This page covers a 94-residue minibinder against the pentacotripeptide-repeat region of PRORP domain-containing protein, from fabids.

Target sequence: MVEASEMVSQFNRFKETGIKLDEACYNIVMNALCKLGEMDGAVALLIEMKGRRTIPDIVSYTTLIHGYCLEGKLNDALSLFHEMKMNGRKPDVVTYNVLVGGFSRNGVVQYNHLRLMYRG

Starting binder, the first template: SEEEINEEAAARLGVSPPFRYDEEDGVIVLPGRPGNISVSLDEEDGEMTLIITIQPDGQEPIRIDIPAESEEEFDEIMENLIEQLVEQFKEQQQ

A model of the two together, with the target as the first chain:
Amino acid sequence: MVEASEMVSQFNRFKETGIKLDEACYNIVMNALCKLGEMDGAVALLIEMKGRRTIPDIVSYTTLIHGYCLEGKLNDALSLFHEMKMNGRKPDVVTYNVLVGGFSRNGVVQYNHLRLMYRG
Amino acid sequence: SEEEINEEAAARLGVSPPFRYDEEDGVIVLPGRPGNISVSLDEEDGEMTLIITIQPDGQEPIRIDIPAESEEEFDEIMENLIEQLVEQFKEQQQ
């Protein structure tokens, strides 16, 4: 079993070899950085993916959105949510749950008149 | 009758009053409650059910099962819920 800080260290060593890294490798390290509370570093990897023409996927965005929600940075999480849609990455149930949970736990302590669509 | 419709909706959704069903607009209106909201999607045989759980502090949990006929309908429900939460978040910041 590999600790998050060790994953980051291994990733940096592997990156020095010049081998092109795929989305899965970036996503694993993004998640590790989020667990370490290093959101600036995790977001920097998203930017690095684009610069190396490794296209961020749903997991890339959802991982960072979740990290922002855990830190209570809801506006940043929402910005990434809009960015993922603008880049053609369709949110799934995991993405929606992360956002709904983030706003209900950290931002909205009491809600009034929530209206749920139901086409019985 | 509105009461019969609400009872049928409650049975299908697994929710007891005091929620209200607005048949004209096709929405379920929830009373305001503090608490965590979680969502999940259950798919069986091409049928999708959106499960929404509200866990208020010190109160009984509320579970709402909403059948969705398509992935597009699911997305509409989720996008609308997020929009409502965002609007209420912005109001509470003032």
């Amino acid at each position: 079993m590999v600790e998050a800080s060790e994953m980051v260290s291994q990733f940096n060593r592997f990156k020095e070899t010049g081998i092109k890294l795929d989305e899965a490798c970036y996503n694993i390290v993004m998640n590790a950085l989020c667990k370490l509370g290093e959101m600036d570093g995790a977001v920097a990897l998203l930017i690095e993916m684009k610069g190396r023409r490794t296209i961020p996927d749903i997991v890339s965005y959802t991982t960072l959105i979740h990290g922002y929600c855990l830190e209570g940075k809801l506006n940043d999480a929402l910005s990434l949510f809009h960015e993922m849609k603008m880049n053609g990455r369709k949110p799934d149930v995991v993405t929606y749950n992360v956002l709904v949970g983030g706003f209900s736990r950290n931002g909205v302590v009491q809600y009034n008149h929530l209206r749920l669509m139901y086409r019985g | 009758s509105e009461e019969e419709i609400n009872e049928e909706a409650a049975a299908r959704l697994g929710v007891s009053p005091p929620f209200r069903y607005d048949e004209e607009d096709g929405v379920i209106v929830l009373p305001g409650r503090p608490g965590n909201i979680s969502v999940s999607l259950d798919e069986e045989d091409g049928e999708m059910t959106l499960i929404i759980t509200i866990q208020p502090d010190g109160q009984e949990p509320i579970r709402i099962d909403i059948p969705a006929e398509s992935e597009e309908e699911f997305d509409e429900i989720m996008e609308n819920l997020i929009e409502q939460l965002v609007e209420q978040f912005k109001e509470q910041q003032q």

Structures and outcomes here are all computed: each effect comes from how a structure prediction model scores the interface, and no experiment has confirmed any of them.

## Round 1: Asn36 to Leu

There is reason to expect that Asn36 to Leu makes binding to the target neither stronger nor weaker. The template stayed as it was. Residue 36 is on the binder's third strand, where Asn36 lay against the target's Arg105. Leu36 kept that contact and also reached the target's Gly101. A likely reason for the even result is that leucine can rest on the carbon chain of an arginine about as well as asparagine can, so a polar group was given up at little cost.

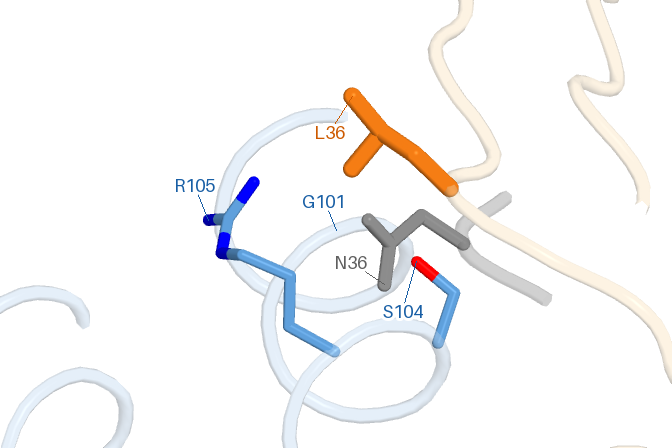
Asn36 to Leu, with the old side chain in gray, the new one in orange and the target's Gly101, Ser104 and Arg105 in blue. The close-ups each come from a single predicted structure, whose polar contacts are dashed; the text follows the consensus of the predictions, so the two can differ.

## Round 2: Leu13 to Tyr, Leu30 to Met, Leu81 to Ala

The thing to know about Leu13 to Tyr, Leu30 to Met and Leu81 to Ala together is that they are predicted to weaken the interaction with the target, and by a wide margin. The template was kept. On the first helix, Tyr13 still touched the target's Tyr118 and its side chain gained a hydrogen bond to the backbone of Met117. On the second strand, Leu30 had paired backbone to backbone with the target's Leu114 and packed on Leu114 and Leu116. Met30 paired with Asn112 instead and lost both leucines. On the long second helix, Ala81 gave up Val100 and kept only a marginal touch on Leu114. Lost greasy contact probably contributed, but the round can't say which mutation cost most.

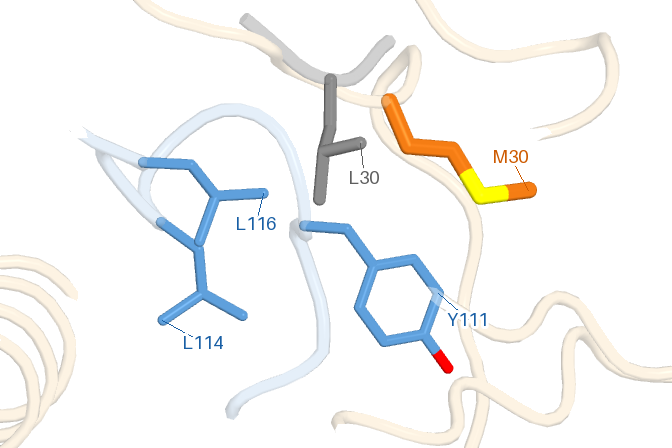
Leu30 to Met, shown with the target's Tyr111, Leu114 and Leu116.

## Round 3: Val27 to Glu

Predicted binding verdict, Val27 to Glu in the binder: worsened. The mutation was not carried forward. Val27, on the second strand, had packed on the target's Arg115, Leu116 and Met117, while Glu27 touched only Arg115. Glutamate and arginine carry opposite charges, yet no salt bridge formed between them, and the one between the binder's Asp25 and the same Arg115 disappeared. The binder's Tyr21 and Ile28 also came away from Tyr118. It seems that the new charge cost greasy contact without earning a charge pair in return.

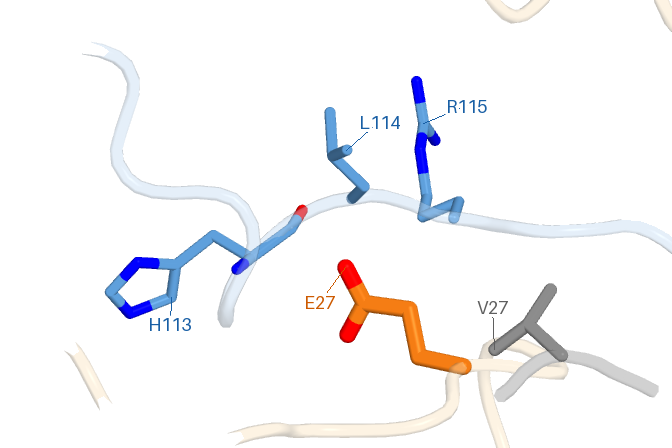
Val27 to Glu, with the old binder laid onto the new pose, beside the target's His113, Leu114 and Arg115.

## Round 4: Gly32 to Val, Asn80 to Gln, Phe89 to Tyr

When you put Gly32 to Val, Asn80 to Gln and Phe89 to Tyr into the binder, predicted affinity for the target rises. All three went into the template. Gly32, at the end of the second strand, had made only marginal contact. Val32 packed on the target's Val109 and Leu114, and its backbone paired with that of Asn112. On the second helix, Gln80 lay against Leu116 and Met117, with a side-chain hydrogen bond to the backbone of Met117, where Asn80 had done almost nothing. Tyr89 kept Leu74 and Phe103 and exchanged Gly107 for Val108. Longer side chains at 32 and 80 filling thin spots may explain the gain, though the three were never separated.

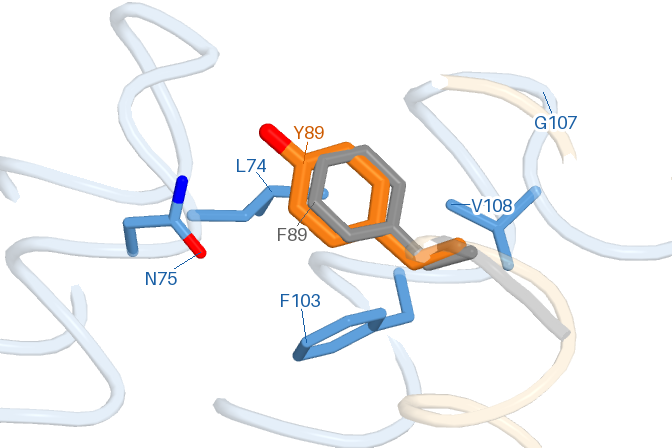
Phe89 to Tyr, shown with the target's Leu74, Asn75, Phe103, Gly107 and Val108.

## Round 5: Leu30 to Lys, Ile37 to Leu, Met78 to Gln

There is reason to expect that Leu30 to Lys, Ile37 to Leu and Met78 to Gln together make binding to the target much weaker. The template was unchanged. Lys30 held no steady contact, so both the backbone pairing with the target's Leu114 and the packing on Leu116 were gone. Leu37, on the third strand, kept Val100 and its backbone hydrogen bond to Ser104, and Gln78, on the second helix, still lay on Tyr96. The whole pose shifted, and neighboring strand pairings to Tyr118 and Leu116 broke. A charged lysine is a poor match for a leucine-lined spot, which makes position 30 a reasonable suspect, but not a proven one.

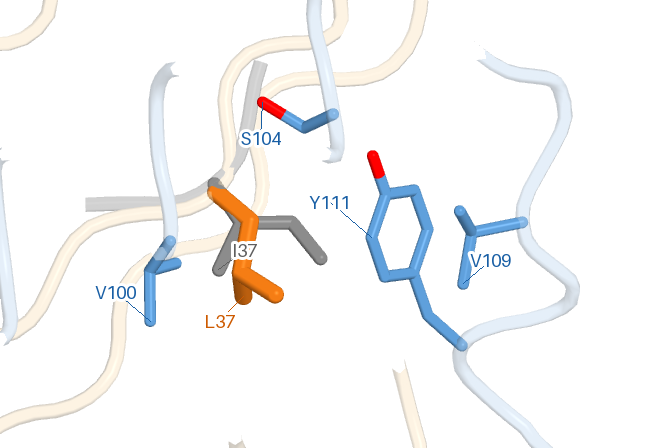
Ile37 to Leu, shown with the target's Val100, Ser104, Val109 and Tyr111.

## Round 6: Ile77 to Arg

The thing to know about Ile77 to Arg is that it is predicted to weaken the interaction with the target. It was left out of the template. Ile77 sits on the second helix, in light contact with the target's Leu116, Met117 and Tyr118. Arg77 made a side-chain hydrogen bond to the backbone of Met117, so the position itself gained something. Elsewhere, Asn36 lost its hydrogen bonds to Ser104 and Arg105, and Pro67 lost its backbone bond to Tyr118. A long charged side chain in a mostly greasy area probably disturbed more than its one new bond repaid.

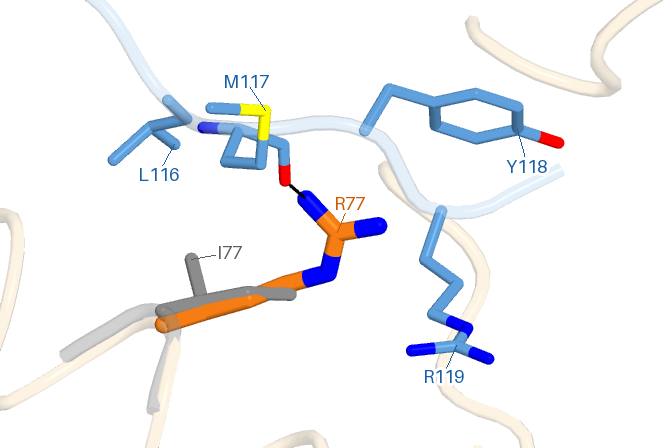
Ile77 to Arg, shown with the target's Leu116, Met117, Tyr118 and Arg119.

## Round 7: Val29 to Thr

Predicted binding verdict, Val29 to Thr in the binder: steady. The template did not change. Val29 is on the second strand and had packed on the target's His113 and Arg115. Thr29 held on to His113 and let Arg115 go. Threonine is close to valine in size and shape, which probably explains why so little moved. Its hydroxyl group made no listed hydrogen bond with the target.

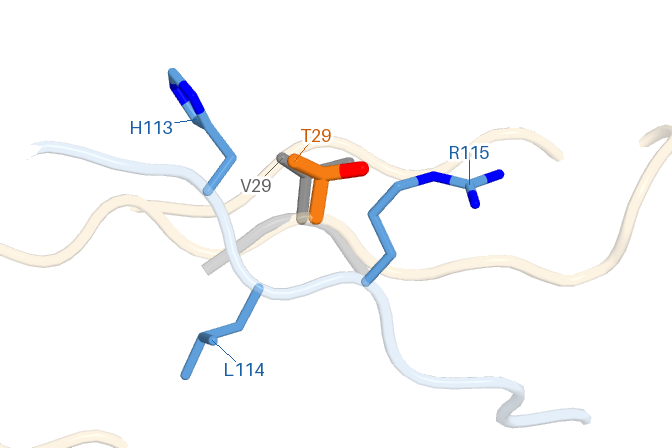
Val29 to Thr, shown with the target's His113, Leu114 and Arg115.

## Round 8: Ser40 to Ile, Asp75 to Ser, Tyr89 to Lys

When you put Ser40 to Ile, Asp75 to Ser and Tyr89 to Lys into the binder, predicted affinity for the target falls sharply. The template stayed. Residue 40, on the third strand, had only a light touch on the target's Val93 before and after. On the second helix, Asp75 had formed a salt bridge with Lys90, and Ser75 could not, leaving just a faint contact with Tyr96. Lys89 was modelled against the same three residues as Tyr89: Leu74, Phe103 and Val108. The lost charge pair is one plausible cost, and swapping an aromatic ring for a charge is another. The round doesn't separate them.

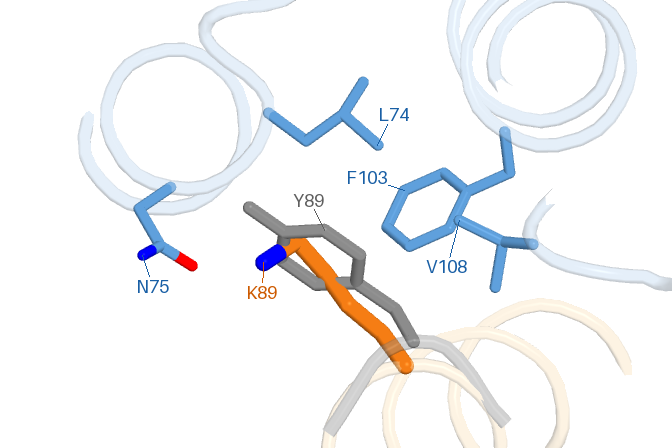
Tyr89 to Lys, shown with the target's Leu74, Asn75, Phe103 and Val108.

## Round 9: Leu30 to Ile

There is reason to expect that Leu30 to Ile makes binding to the target neither stronger nor weaker. Leu30 remained in the template. Ile30 kept the backbone pairing with the target's Leu114 but lost the packing on Leu116, and the binder's Glu79 moved off Tyr96. Isoleucine is as greasy as leucine and the same size, so a near-even exchange is unsurprising. The strand pairing survived here, unlike in the rounds that brought methionine or lysine to this position.

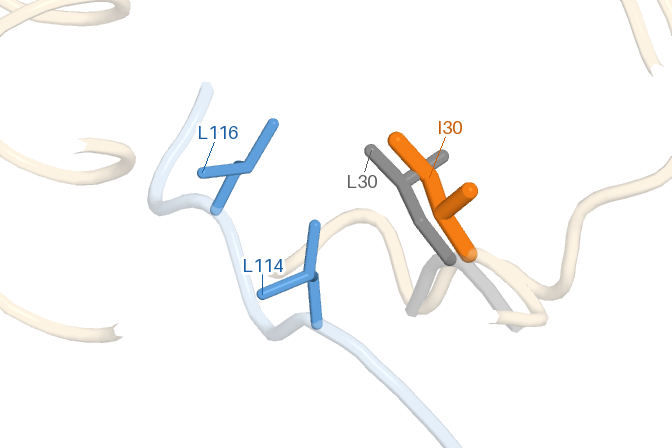
Leu30 to Ile, shown with the target's Leu114 and Leu116.

## Round 10: Ile66 to Ala

The thing to know about Ile66 to Ala is that it is predicted to weaken the interaction with the target severely. The template kept Ile66. This residue is on the fifth strand, where its side chain packed on the target's Tyr118. Ala66 had no steady contact at all. Nearby, Pro67 lost its backbone hydrogen bond to Tyr118, and Gln80 lost its bond to the backbone of Met117. As the only mutation in the round, it carries the whole effect. The likely reason is simple: alanine is too short to fill the space isoleucine had occupied beside the tyrosine.

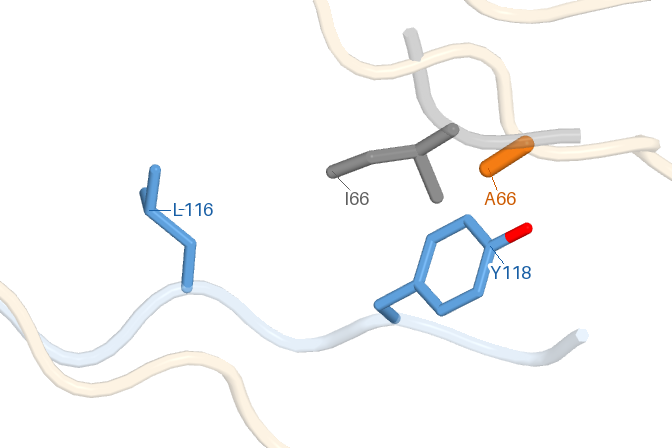
Ile66 to Ala, shown with the target's Leu116 and Tyr118.

## Round 11: Gly35 to His, Pro67 to Trp, Gln92 to Leu

Predicted binding verdict, Gly35 to His, Pro67 to Trp and Gln92 to Leu in the binder: much worsened. None was carried forward. His35, in a loop, made the same faint contact with the target's Ser104 as Gly35 had. Trp67, on the fifth strand, moved its backbone hydrogen bond from Tyr118 to Arg119. Near the end of the second helix, Gln92 had bonded through its side chain to the backbones of Gly107 and Val108. Leu92 packed on Val108 and Gln110 but, having no polar group, could make no such bonds. That is a probable part of the loss, with the other two mutations still unresolved.

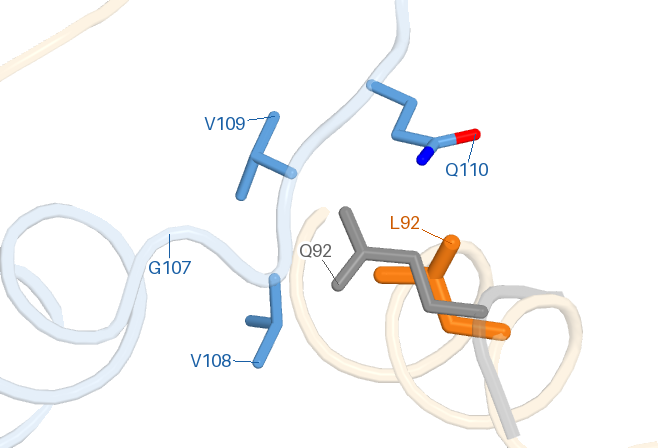
Gln92 to Leu, shown with the target's Gly107, Val108, Val109 and Gln110.

## Round 12: Arg33 to Phe

When you put Arg33 to Phe into the binder, predicted affinity for the target rises. Phe33 joined the template. Residue 33 sits in the loop after the second strand, and both the old and new side chains packed on the target's Tyr111. The list of contacts therefore doesn't explain the gain by itself. A fair inference is that an aromatic ring suits a tyrosine better than a charged, flexible arginine that had no acidic partner there.

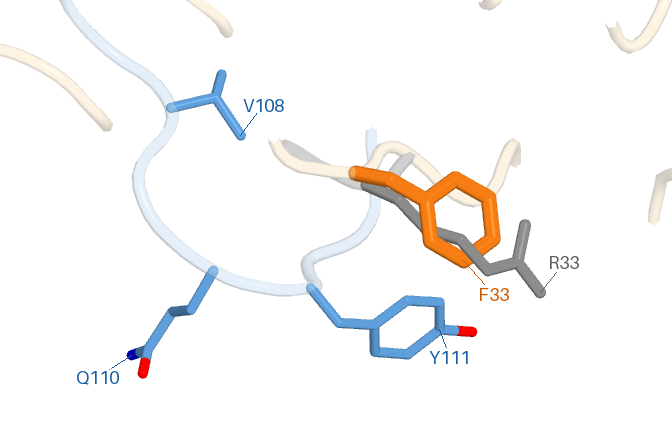
Arg33 to Phe, shown with the target's Val108, Gln110 and Tyr111.

## Round 13: Val27 to Glu, Glu73 to Gln, Lys90 to Arg

There is reason to expect that Val27 to Glu, Glu73 to Gln and Lys90 to Arg together make binding to the target neither stronger nor weaker. The template stayed the same. This time Glu27 formed a salt bridge with the target's Arg115 and also touched Leu116 and Met117, which may be why it did less harm than in round 3. On the second helix, Gln73 exchanged Glu73's salt bridge with Arg119 for a side-chain hydrogen bond to that residue's backbone, plus contact with Tyr118. Arg90 only grazed Leu78.

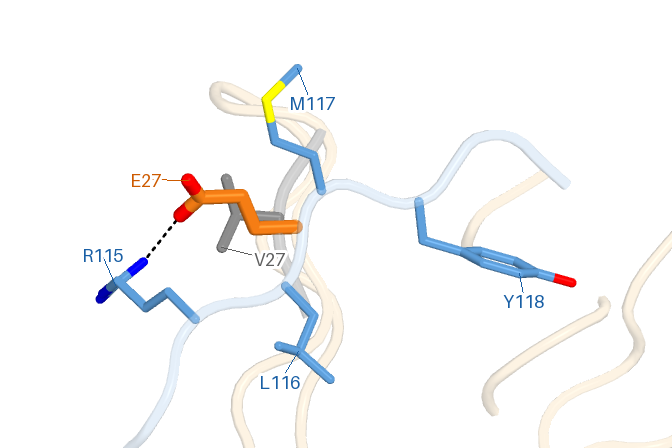
Val27 to Glu, shown with the target's Arg115, Leu116, Met117 and Tyr118.

## Round 14: Val29 to Trp, Gly35 to Tyr, Ile77 to Met

The thing to know about Val29 to Trp, Gly35 to Tyr and Ile77 to Met together is that they are predicted to weaken the interaction with the target greatly. The template was retained. Trp29 kept the target's His113 and added Arg115. Tyr35 did no more than brush Ser104, and Met77 kept Tyr118 while adding Leu116. Contacts at the mutated positions thus looked no poorer, and the losses lay elsewhere: Val15 left Tyr118, Asn36 lost its bond to Ser104, and Glu69 lost its salt bridge with Arg119. Crowding from two large aromatic side chains is possible, but the contacts don't settle it.

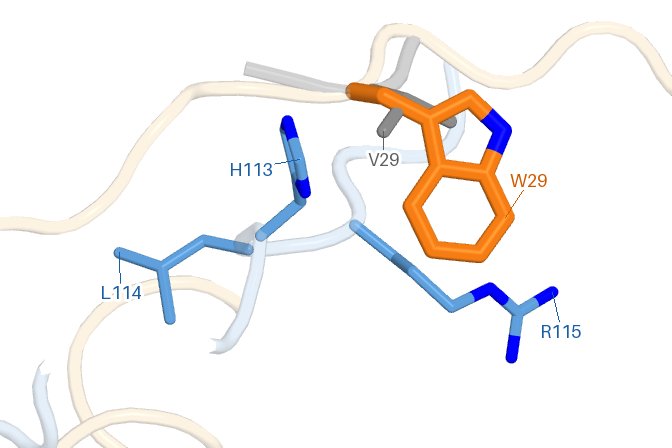
Val29 to Trp, shown with the target's His113, Leu114 and Arg115.

## Round 15: Leu81 to Ile

Predicted binding verdict, Leu81 to Ile in the binder: steady. Leu81 stayed in the template. On the second helix, Leu81 had packed on the target's Val100 and Leu114. Ile81 kept Leu114 and took up Leu116 in place of Val100, while the binder's Leu85 drew away from Phe103. One greasy side chain replaced another of equal size, which probably accounts for the balance.

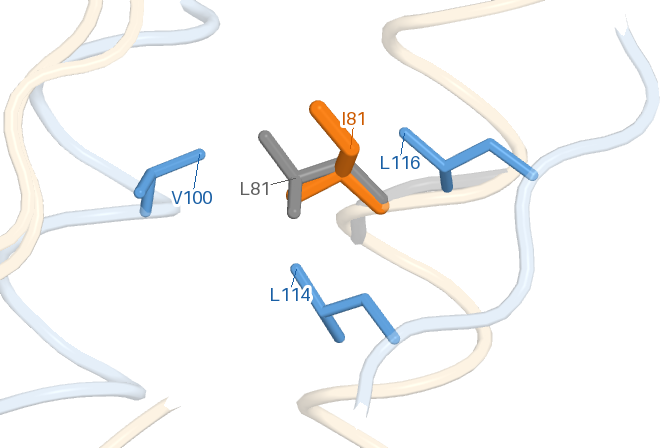
Leu81 to Ile, shown with the target's Val100, Leu114 and Leu116.

## Round 16: Gly35 to Asp, Glu73 to Tyr, Gln88 to Leu

When you put Gly35 to Asp, Glu73 to Tyr and Gln88 to Leu into the binder, predicted affinity for the target falls steeply. The template was kept. Asp35 gained a backbone hydrogen bond to the target's Ser104. Tyr73 still lay on Arg119 but, being uncharged, lost the salt bridge, although the binder's Glu76 formed one with the same arginine. Leu88, on the second helix, touched Asn112 just as Gln88 had. Asn36 lost its bond to Ser104 and Val39 left Tyr96. These changes look too modest to explain so large a drop, and its source remains open.

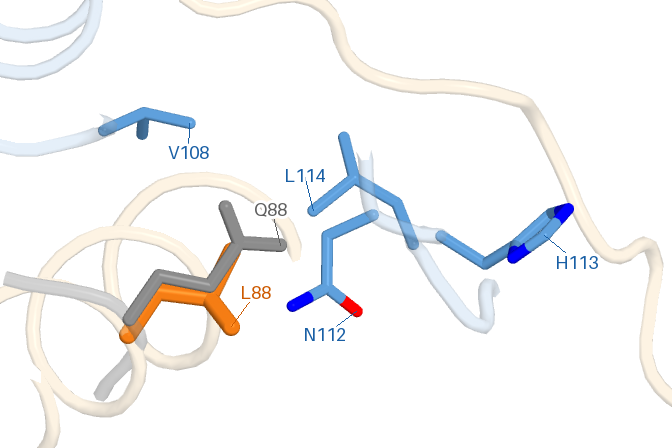
Gln88 to Leu, shown with the target's Val108, Asn112, His113 and Leu114.

## Round 17: Glu73 to Trp

There is reason to expect that Glu73 to Trp makes binding to the target neither stronger nor weaker. Glu73 stayed in the template. Its salt bridge with the target's Arg119 was lost, and Trp73 turned to Tyr118 instead, packing on it and forming a hydrogen bond. In exchange, the binder's Leu13, Val15 and Ile28 all lost their contact with that tyrosine. Aromatic contact probably made up for the missing charge pair.

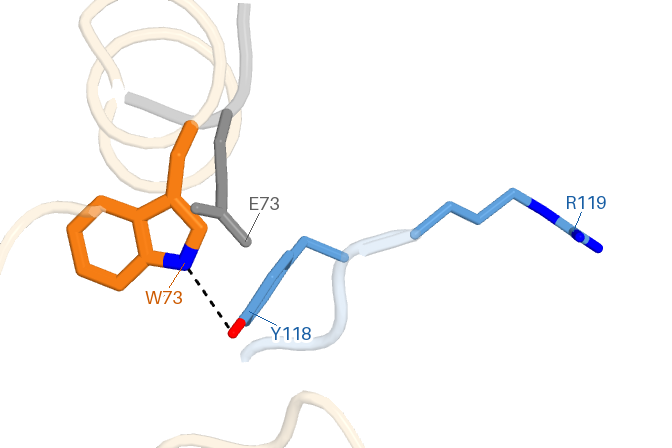
Glu73 to Trp, shown with the target's Tyr118 and Arg119.

## Round 18: Glu73 to Gln

The thing to know about Glu73 to Gln is that it is predicted to leave the interaction with the target alone. The template did not change. Gln73 packed on the target's Tyr118 and bonded through its side chain to the backbone of Arg119, but made no salt bridge. The binder's Glu69 also lost its own salt bridge with Arg119. Glutamine is nearly the same size as glutamate and still polar, so a hydrogen bond could plausibly stand in for the charge pair.

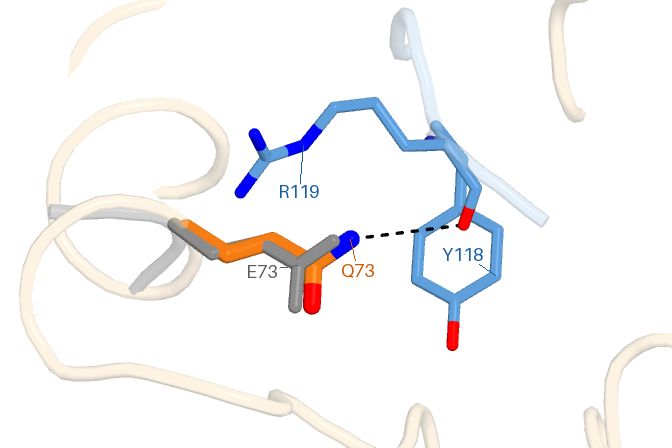
Glu73 to Gln, shown with the target's Tyr118 and Arg119.

## The overall best

The best design was the template set in round 12, which carries Val32, Phe33, Gln80 and Tyr89. It is predicted to bind far better than the starting binder.

Final binder: SEEEINEEAAARLGVSPPFRYDEEDGVIVLPVFPGNISVSLDEEDGEMTLIITIQPDGQEPIRIDIPAESEEEFDEIMEQLIEQLVEQYKEQQQ

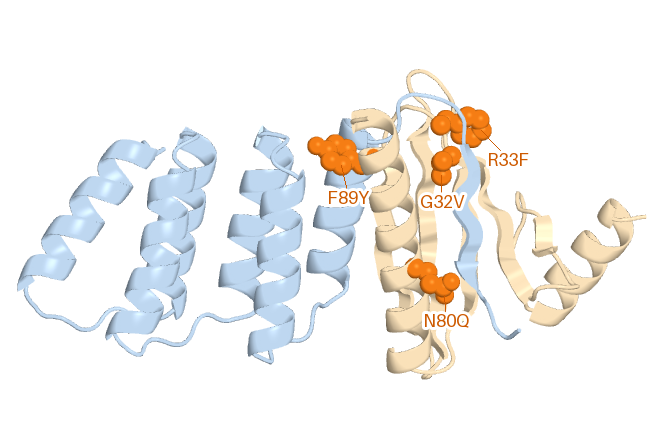
The whole final complex, with the target in pale blue, the binder in pale orange and the side chains that differ from the start as orange spheres.

## What this target wants from a binder

The predictions favor a greasy face against the target's Tyr118 and its strand from Asn112 to Met117. Ile66 is the clearest anchor, since cutting it to alanine was costly on its own. Position 30 wants leucine or isoleucine, with the strand pairing to Leu114 intact. Methionine and lysine there appeared only in combinations that fell badly. Position 81 accepts leucine or isoleucine, and position 29 accepts valine or threonine. At 77, isoleucine was favored over arginine.

Beside Tyr111, an aromatic side chain at 33 is favored over arginine. Val32, Gln80 and Tyr89 are worth keeping as a set, because their gain was never divided among them.

Charge seems to help where it finds a partner: Asp25 with Arg115, Asp75 with Lys90, Glu79 with Lys85. Glutamate at 27 was harmful without a salt bridge and tolerated, alongside two other mutations, when it had one. Position 73 is forgiving, as glutamate, glutamine and tryptophan came out about even.

What to avoid is a short side chain at 66 and a charge placed among greasy neighbors without a partner. More tentatively, leave Gly35 alone and keep Gln92, whose side chain reaches the target's backbone: every replacement tried at either position came in a combination that fell far, so the blame is shared.